# Side-chain swaps in a nanobody against a bacterial NUDIX hydrolase

Target, a bacterial NUDIX hydrolase or one domain of it: MPALPRVDLRRGSLRLSRRVYDTYFAGLEAVILLPRDGALHILPVRHAGGGGYLLKQVNAAGDRTVFAGSLLRDLGVAEVFLEGDDERSFTARWSADHAALIVDPFP

Starting nanobody: QVQLQESGGGLVQPGGSLRLSCAASGFTFSRSFLSWVRQAPGEGREWVSSILIFYDFAYYADSVKGRFTIARDNVKNTLYLLMDSLKSDDTAVYYCAKLQLYGGGRGDGDYWGQGTQVTVSS

A model of the two together, with the target as the first chain:
């Protein structure tokens, strides 16, 4: 079975592997982060013109990061994952109905 | 054949109110991602507010929170921006935009209206 996509959280940033980026966000520069019903919906958008968060490449392998510290704090993410050094990994799933990569529950 | 047509702009005094409209056609309005974006003279485009209509979820730039309200009428396929407590800094051309939600979606990209001028001046 193919492995479910993962979203990693460290120092106030969400990190997507190159594979996840290529699968769901290819060629796009931004996401909308939508907290809804105890989940985080990560909606791909072409660019940040609609108030989205930038997808920034963080290494030569093509992994992407999204800095969202204030939003994550508002959602109750523990400070060790925002300002501290702790890292957490979430399983996500793609929802065609929502056009989003969904992390449920989040946090 | 996505079409977006803004209206309702004009000259208003500081502290005043204005309602912008955006008539939309050529796409499924009730499942769309729509935004208001403004551009002041000599400035780049500045995002104002967006609504994910399917989610009934609206959000705002910090500069307009508490003063502006994005709304819609799914029967009339019309997007609104209700602007209260207007300031001179709100002077701009306001655009209605349908922004592409994901790379595998319909259409070639983003769609913009022609804009409507809002001038806040005493």
């Amino acid at each position: 079975m193919p492995a479910l996509p993962r979203v990693d959280l460290r120092r106030g940033s969400l990190r997507l592997s190159r594979r996840v980026y290529d699968t769901y966000f290819a060629g796009l520069e931004a996401v909308i982060l939508l907290p809804r019903d105890g989940a985080l919906h990560i909606l791909p958008v072409r660019h940040a013109g609609g108030g989205g968060y930038l997808l920034k490449q963080v290494n030569a392998a093509g992994d992407r990061t999204v800095f969202a510290g204030s939003l994550l704090r508002d959602l109750g993410v523990a400070e060790v994952f925002l300002e501290g050094d702790d890292e957490r990994s979430f399983t996500a799933r793609w929802s065609a109905d929502h056009a989003a990569l969904i992390v449920d529950p989040f946090p | 054949q996505v079409q977006l047509q803004e209206s309702g702009g004009g000259l208003v005094q500081p502290g005043g109110s204005l309602r912008l409209s955006c008539a939309a056609s050529g796409f499924t309005f009730s499942r769309s991602f729509l935004s208001w974006v403004r551009q002041a003279p000599g400035e780049g485009r500045e995002w104002v507010s967006s609504i994910l209509i399917f989610y009934d979820f609206a959000y705002y730039a910090d500069s307009v929170k508490g003063r502006f309200t994005i709304a819609r009428d799914n029967v009339k396929n019309t997007l609104y921006l209700l602007m209260d407590s207007l300031k001179s800094d709100d002077t701009a051309v306001y655009y209605c935009a349908k922004l592409q939600l994901y790379g595998g979606g319909r259409g070639d990209g983003d769609y913009w209206g022609q804009g409507t001028q809002v001038t806040v001046s005493s």

All structures and binding changes here came from computational prediction, with nothing measured at the bench. Numbering is sequential along each chain and follows no antibody scheme.

The target site combined a hydrophobic strand surface (Ile32, Leu34, Leu43, Pro44, Val45), a glycine-rich loop (Gly49 to Gly51) and a helical edge (Asp97, His98). In the starting model, the nanobody's CDR2 covered the strands, its Trp47, Ser50 and Tyr59 met the glycine loop, and its CDR3 ran beside target Pro44 to Arg46.

## Design 1: F54Q+L101Y

Introducing F54Q+L101Y sharply decreased predicted affinity. Binder Phe54 in CDR2 had grazed the target's helical edge, while Leu101 in CDR3 had shared a backbone hydrogen bond with target Val45. The variant could not be placed reliably, and neither swap could be blamed alone. The start remained the working design.

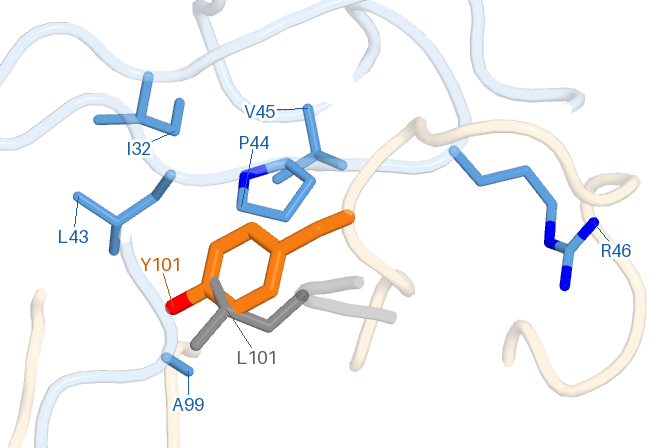
L101Y overlaid on the earlier pose, with the old side chain gray, the new one orange and target residues, including Leu43 and Val45, blue. Throughout, dashed lines are the polar contacts of just the one model drawn; the text counts only contacts that most of the models share.

## Design 2: Y55H

With Y55H, modelled binding deteriorated greatly. Binder Tyr55 in CDR2 had nestled among target Leu34, Arg36, His41, Leu43 and His98, hydrogen-bonding to Arg36, His41 and the His98 backbone. Histidine gave no dependable pose, perhaps because its smaller, more polar ring could not span these partners.

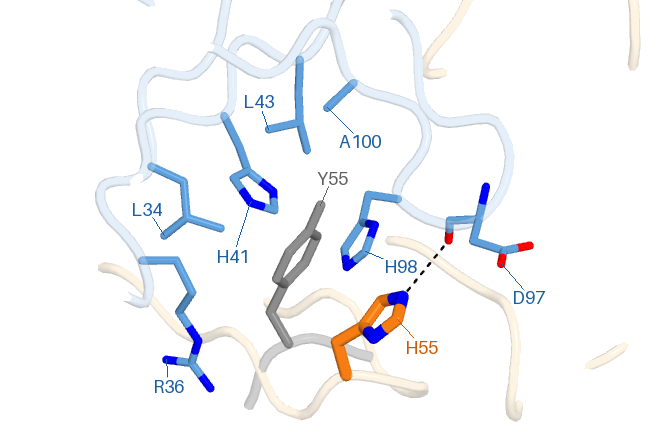
Y55H among target Leu34, Arg36, His41, Leu43 and His98.

## Design 3: Y59Q

Y59Q was predicted to be a wash. In CDR2, tyrosine had contacted target Ile32 and Gly51 and hydrogen-bonded to the Gly50 backbone. Glutamine lost Ile32 but lay against Gly51 and bonded to its backbone, apparently an even trade. The working design kept tyrosine.

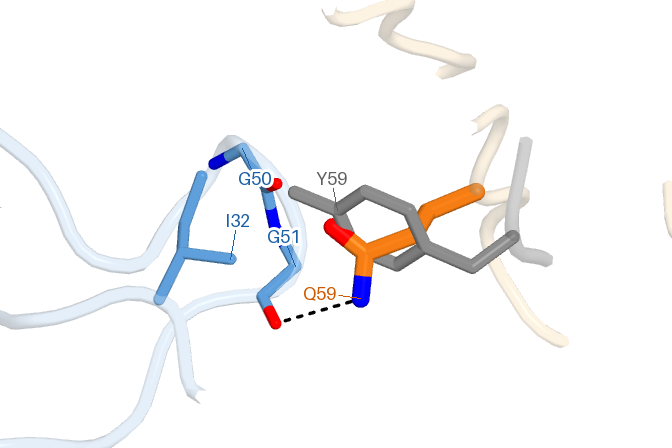
Y59Q beside target Ile32, Gly50 and Gly51.

## Design 4: Y55N

Introducing Y55N greatly lowered computed affinity, and no trustworthy pose emerged. Asparagine can hydrogen-bond, but like histidine it lacks tyrosine's reach and broad hydrophobic face, which this position probably needed.

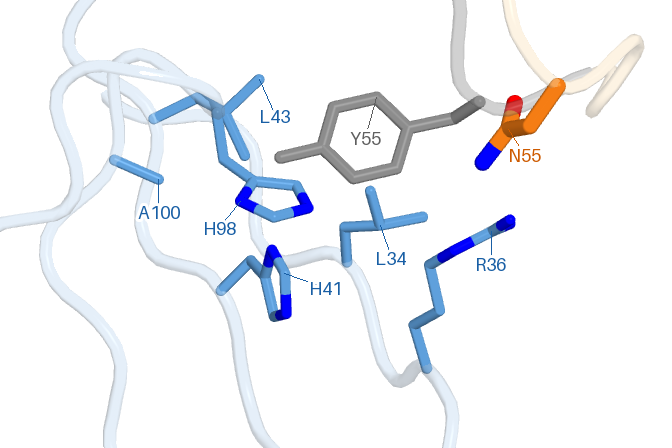
Y55N overlaid on the earlier pose, near target Leu34, His41 and His98.

## Design 5: L101G

With L101G, predicted binding fell far below that of the working design, and the pose became uncertain. Glycine could in principle keep the backbone bond to target Val45, so lost bulk or a floppier CDR3 may have been responsible.

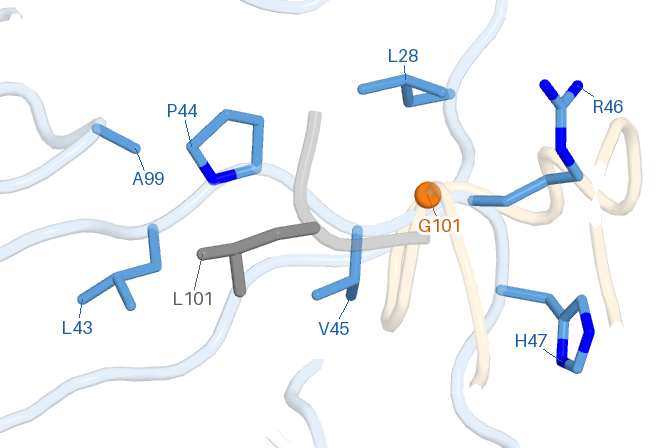
L101G overlaid on the earlier pose, near target Leu43, Pro44 and Val45.

## Design 6: L52I+G103Y

L52I+G103Y was a predicted improvement and became the working design. In CDR2, position 52 traded packing against target Leu43 for light contact with Ile32, Leu34 and Leu43. In CDR3, glycine had only brushed target Leu28, whereas tyrosine rested against Trp94 and Ala99. That added surface may have helped, but the swaps were not tested separately.

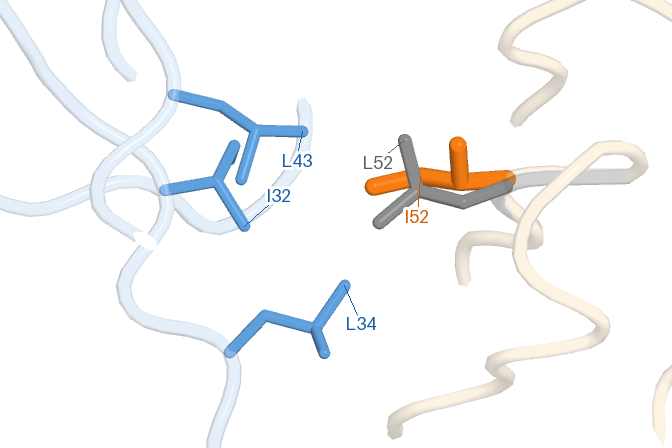
L52I beside target Ile32, Leu34 and Leu43.

## Design 7: L99Y+L101I

Introducing L99Y+L101I into CDR3 increased predicted affinity, and both swaps were kept. Binder Leu99 had skimmed target Gly49 and Gly50; tyrosine covered both and hydrogen-bonded to the Gly49 backbone. Glycines leave the backbone exposed, which suits a flat ring. Binder Ile101 also turned a glancing contact with target Leu43 into steady packing, so either swap could have contributed.

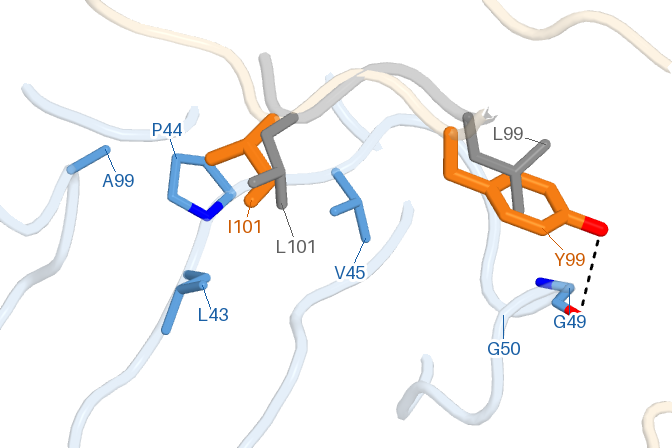
L99Y and L101I with target Leu43, Val45, Gly49 and Gly50.

## Design 8: A58S+Y103D

With A58S+Y103D, modelled binding improved, and the pair was carried forward. Position 58 in CDR2 had no lasting target contact before or after. Binder Tyr103, by then lying against target Trp94 and Ala96, gave way to an aspartate that scarcely reached Trp94. The contacts did not explain the gain.

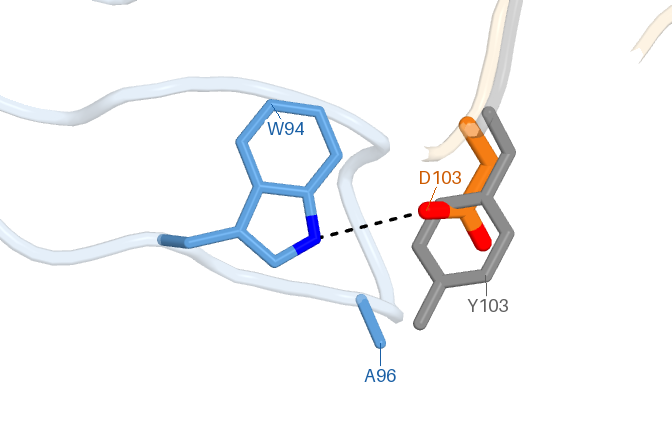
Y103D near target Trp94 and Ala96.

## Design 9: R31N+I101L

R31N+I101L was a large predicted setback. Position 31 in CDR1 lost its faint contact with target Asp97, and leucine at 101 no longer held target Leu43. Binder Tyr102 also lost its backbone bond to target Pro44, suggesting a loosened CDR3.

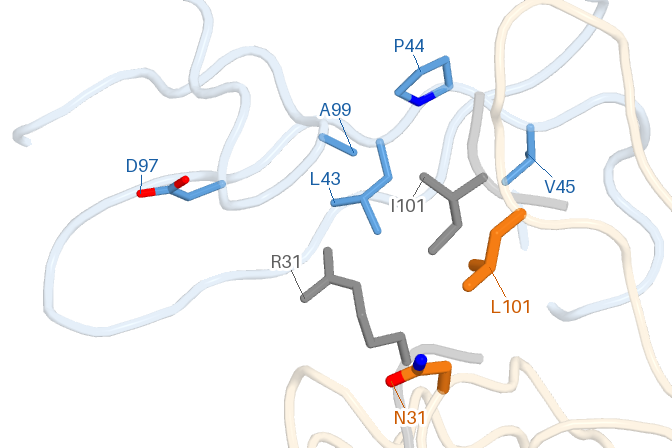
R31N and I101L with target Leu43, Pro44 and Asp97.

## Design 10: Y99L+I101L

Introducing Y99L+I101L, which restored both starting leucines, strongly decreased computed affinity. Binder Leu101 still contacted target Leu43, but Leu99 lost the bond to target Gly49 and hardly met the glycine loop. Binder Tyr102 also gave up packing on target Val45 and its bond to Arg46. A regained bond from binder Gln100 to that arginine did not make up the difference.

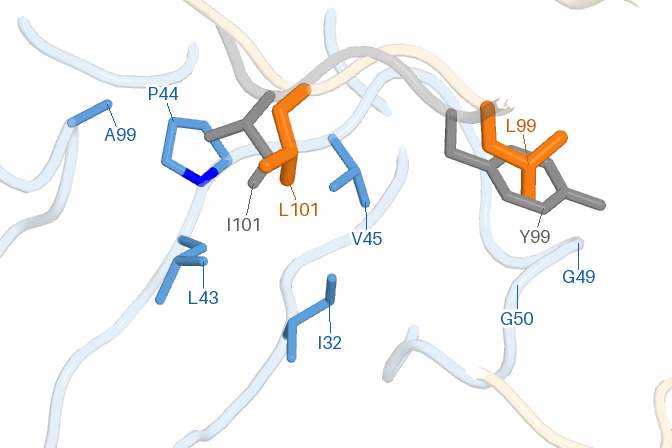
Y99L and I101L with target Leu43, Gly49 and Gly50.

## Design 11: F54G+I101Y

With F54G+I101Y, predicted binding deteriorated steeply. Position 54 exchanged ring packing against target His98 for a backbone bond to Arg36, and tyrosine at 101 met target Ala99 instead of Leu43. The nanobody shifted, its Phe33 leaving target Ile32 and Gly50. Removing one ring, adding the other, or both may have unseated it.

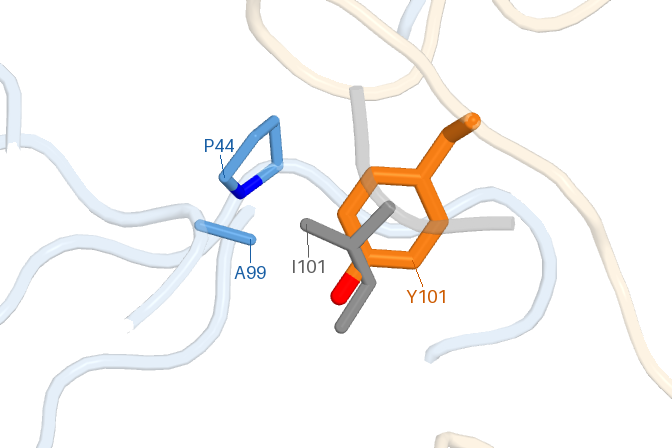
I101Y near target Pro44 and Ala99, with the old binder overlaid on the new pose.

## Design 12: R31Y+D103I

R31Y+D103I was a major setback in the predictions. Binder Tyr31 found no steady partner. Isoleucine at 103 reached target Ala99, but binder Ile101 came off target Leu43, so the new hydrophobic contact may have cost a more useful one.

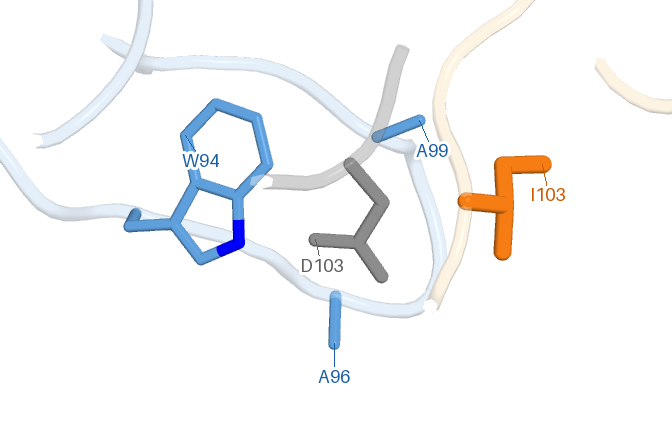
D103I near target Trp94, Ala96 and Ala99.

## Design 13: Y59H+Y102F

Introducing Y59H+Y102F greatly reduced modelled affinity. Histidine at 59 stayed against target Gly51 but lost the bond to Gly50. In CDR3, binder Tyr102 had contacted target Leu28, Val45 and Arg46, hydrogen-bonding to Arg46 and the Pro44 backbone; phenylalanine made only glancing contacts. The hydroxyl may have anchored that ring, though its effect was not isolated.

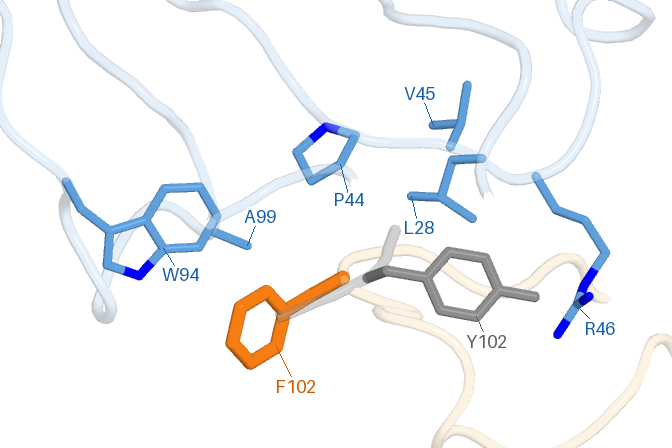
Y102F with target Leu28, Pro44, Val45 and Arg46.

## Design 14: Y59T+Q100I

With Y59T+Q100I, computed binding was far weaker. Threonine at 59 touched target Gly50 without tyrosine's hydrogen bond, and position 100 in CDR3 lost its light contact with target Pro44 to Arg46. The pose moved, and binder Phe33 lost its packing on target Ile32, Val45 and Gly50, suggesting disruption well beyond the swapped residues.

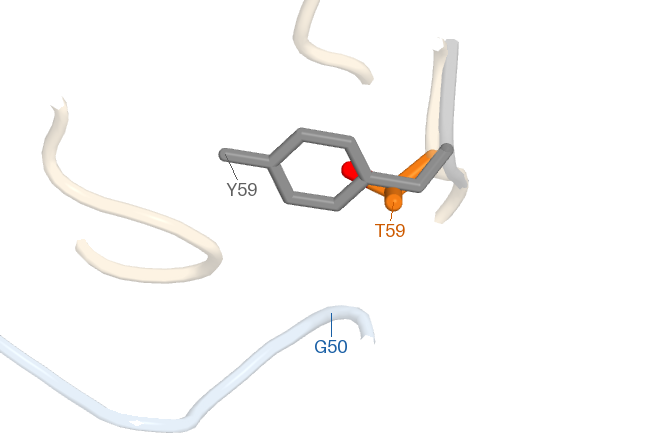
Y59T beside target Gly50, with the old binder overlaid on the new pose.

## Design 15: I101M

I101M alone was a large predicted setback. Methionine left target Leu43 and only brushed Pro44, Val45 and Ala99, while binder Phe33 and Trp47 lost interactions with target Gly50. Isoleucine's compact, beta-branched shape probably braced CDR3 better than a long, flexible chain.

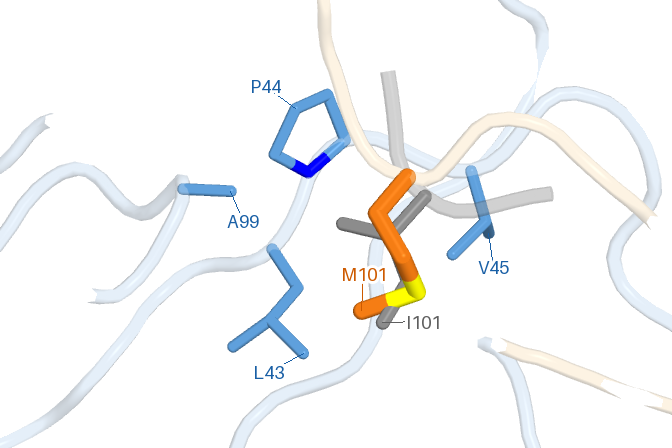
I101M with target Leu43, Pro44, Val45 and Ala99.

## Design 16: F57V+Y99L

Introducing F57V+Y99L sharply lowered predicted affinity. In CDR2, valine at 57 kept target Leu34 but no longer reached Pro35. Leucine at 99 left the glycine loop and merely grazed target His47, and the pose shifted. Both swaps removed an aromatic face, so either could have mattered.

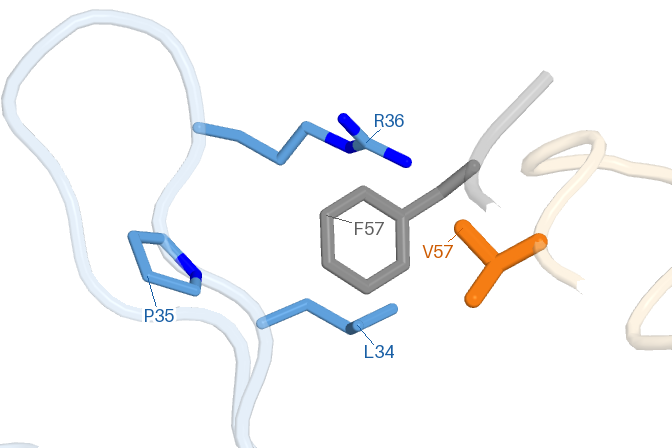
F57V beside target Leu34, Pro35 and Arg36.

## Design 17: S35T+Y102W

With S35T+Y102W, modelled binding dropped far below that of the working design. Position 35 in CDR1 stayed at the fringe of the glycine loop. Tryptophan at 102 retained target Leu28 and the Pro44 backbone bond, but lost packing on Val45 and Arg46 and the bond to Arg46. Like phenylalanine, it lacked the hydroxyl that seemed to suit this spot.

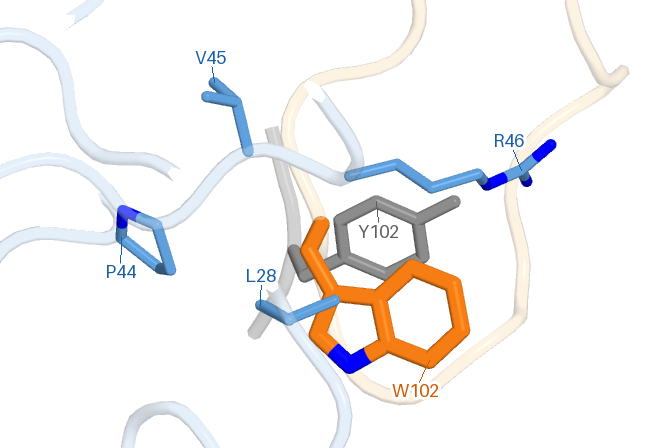
Y102W with target Leu28, Pro44, Val45 and Arg46.

## Design 18: Y99F

Y99F was a predicted improvement and was kept. Phenylalanine gave up the bond to target Gly49 but still covered Gly49 and Gly50 and added His47. Binder Asp110 gained a hydrogen bond to that histidine, and binder Ile52 settled against target Ile32. The ring therefore appeared to be the useful part at 99, and the hydroxyl dispensable.

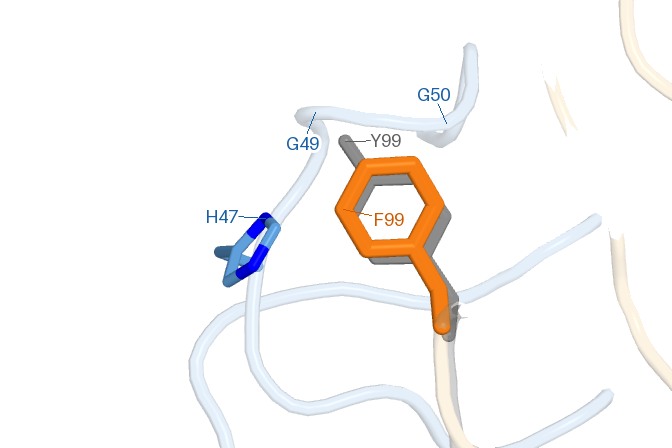
Y99F with target His47, Gly49 and Gly50.

## The resulting design and the target's preferences

Design 18 was the best overall, carrying L52I+A58S+L99F+L101I+G103D. It was predicted to bind far better than the start, with a confidently modelled interface.

Final nanobody: QVQLQESGGGLVQPGGSLRLSCAASGFTFSRSFLSWVRQAPGEGREWVSSIIIFYDFSYYADSVKGRFTIARDNVKNTLYLLMDSLKSDDTAVYYCAKFQIYDGGRGDGDYWGQGTQVTVSS

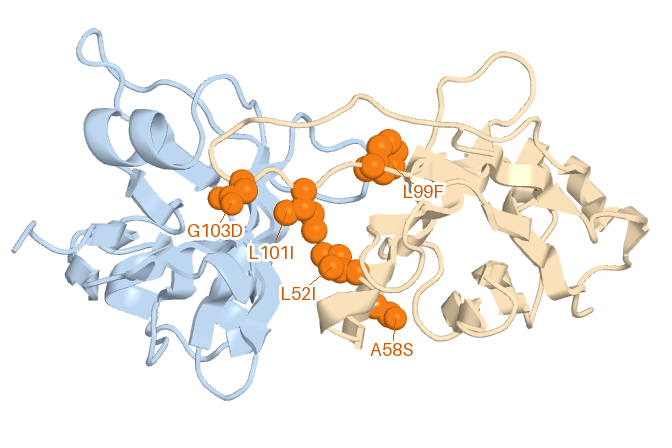
The whole final complex, with the target pale blue, the binder pale orange and side chains that differ from the start as orange spheres.

The predictions favored aromatic faces over the target's strands and glycine loop. Single swaps gave the clearest evidence: tyrosine at binder position 55 to bridge target Leu34, His41, Leu43 and His98, phenylalanine at 99 over target His47, Gly49 and Gly50, and isoleucine rather than methionine at 101 against target Leu43.

Paired swaps supported, less directly, keeping binder Tyr102 against target Arg46, binder Phe54 against target His98, and binder Phe57 against target Leu34 and Pro35. The binder's Phe33, Trp47 and Ser50 gathered around target Gly50 but were never varied. Beside them, position 59 accepted tyrosine or glutamine, both of which hydrogen-bonded to the loop backbone.

The predictions argued against smaller polar residues at 55, glycine or methionine at 101, and combinations that returned leucine to 99, replaced binder Tyr102 or pulled binder Phe33 off the target. Extra hydrophobic contact at 103 brought no consistent benefit.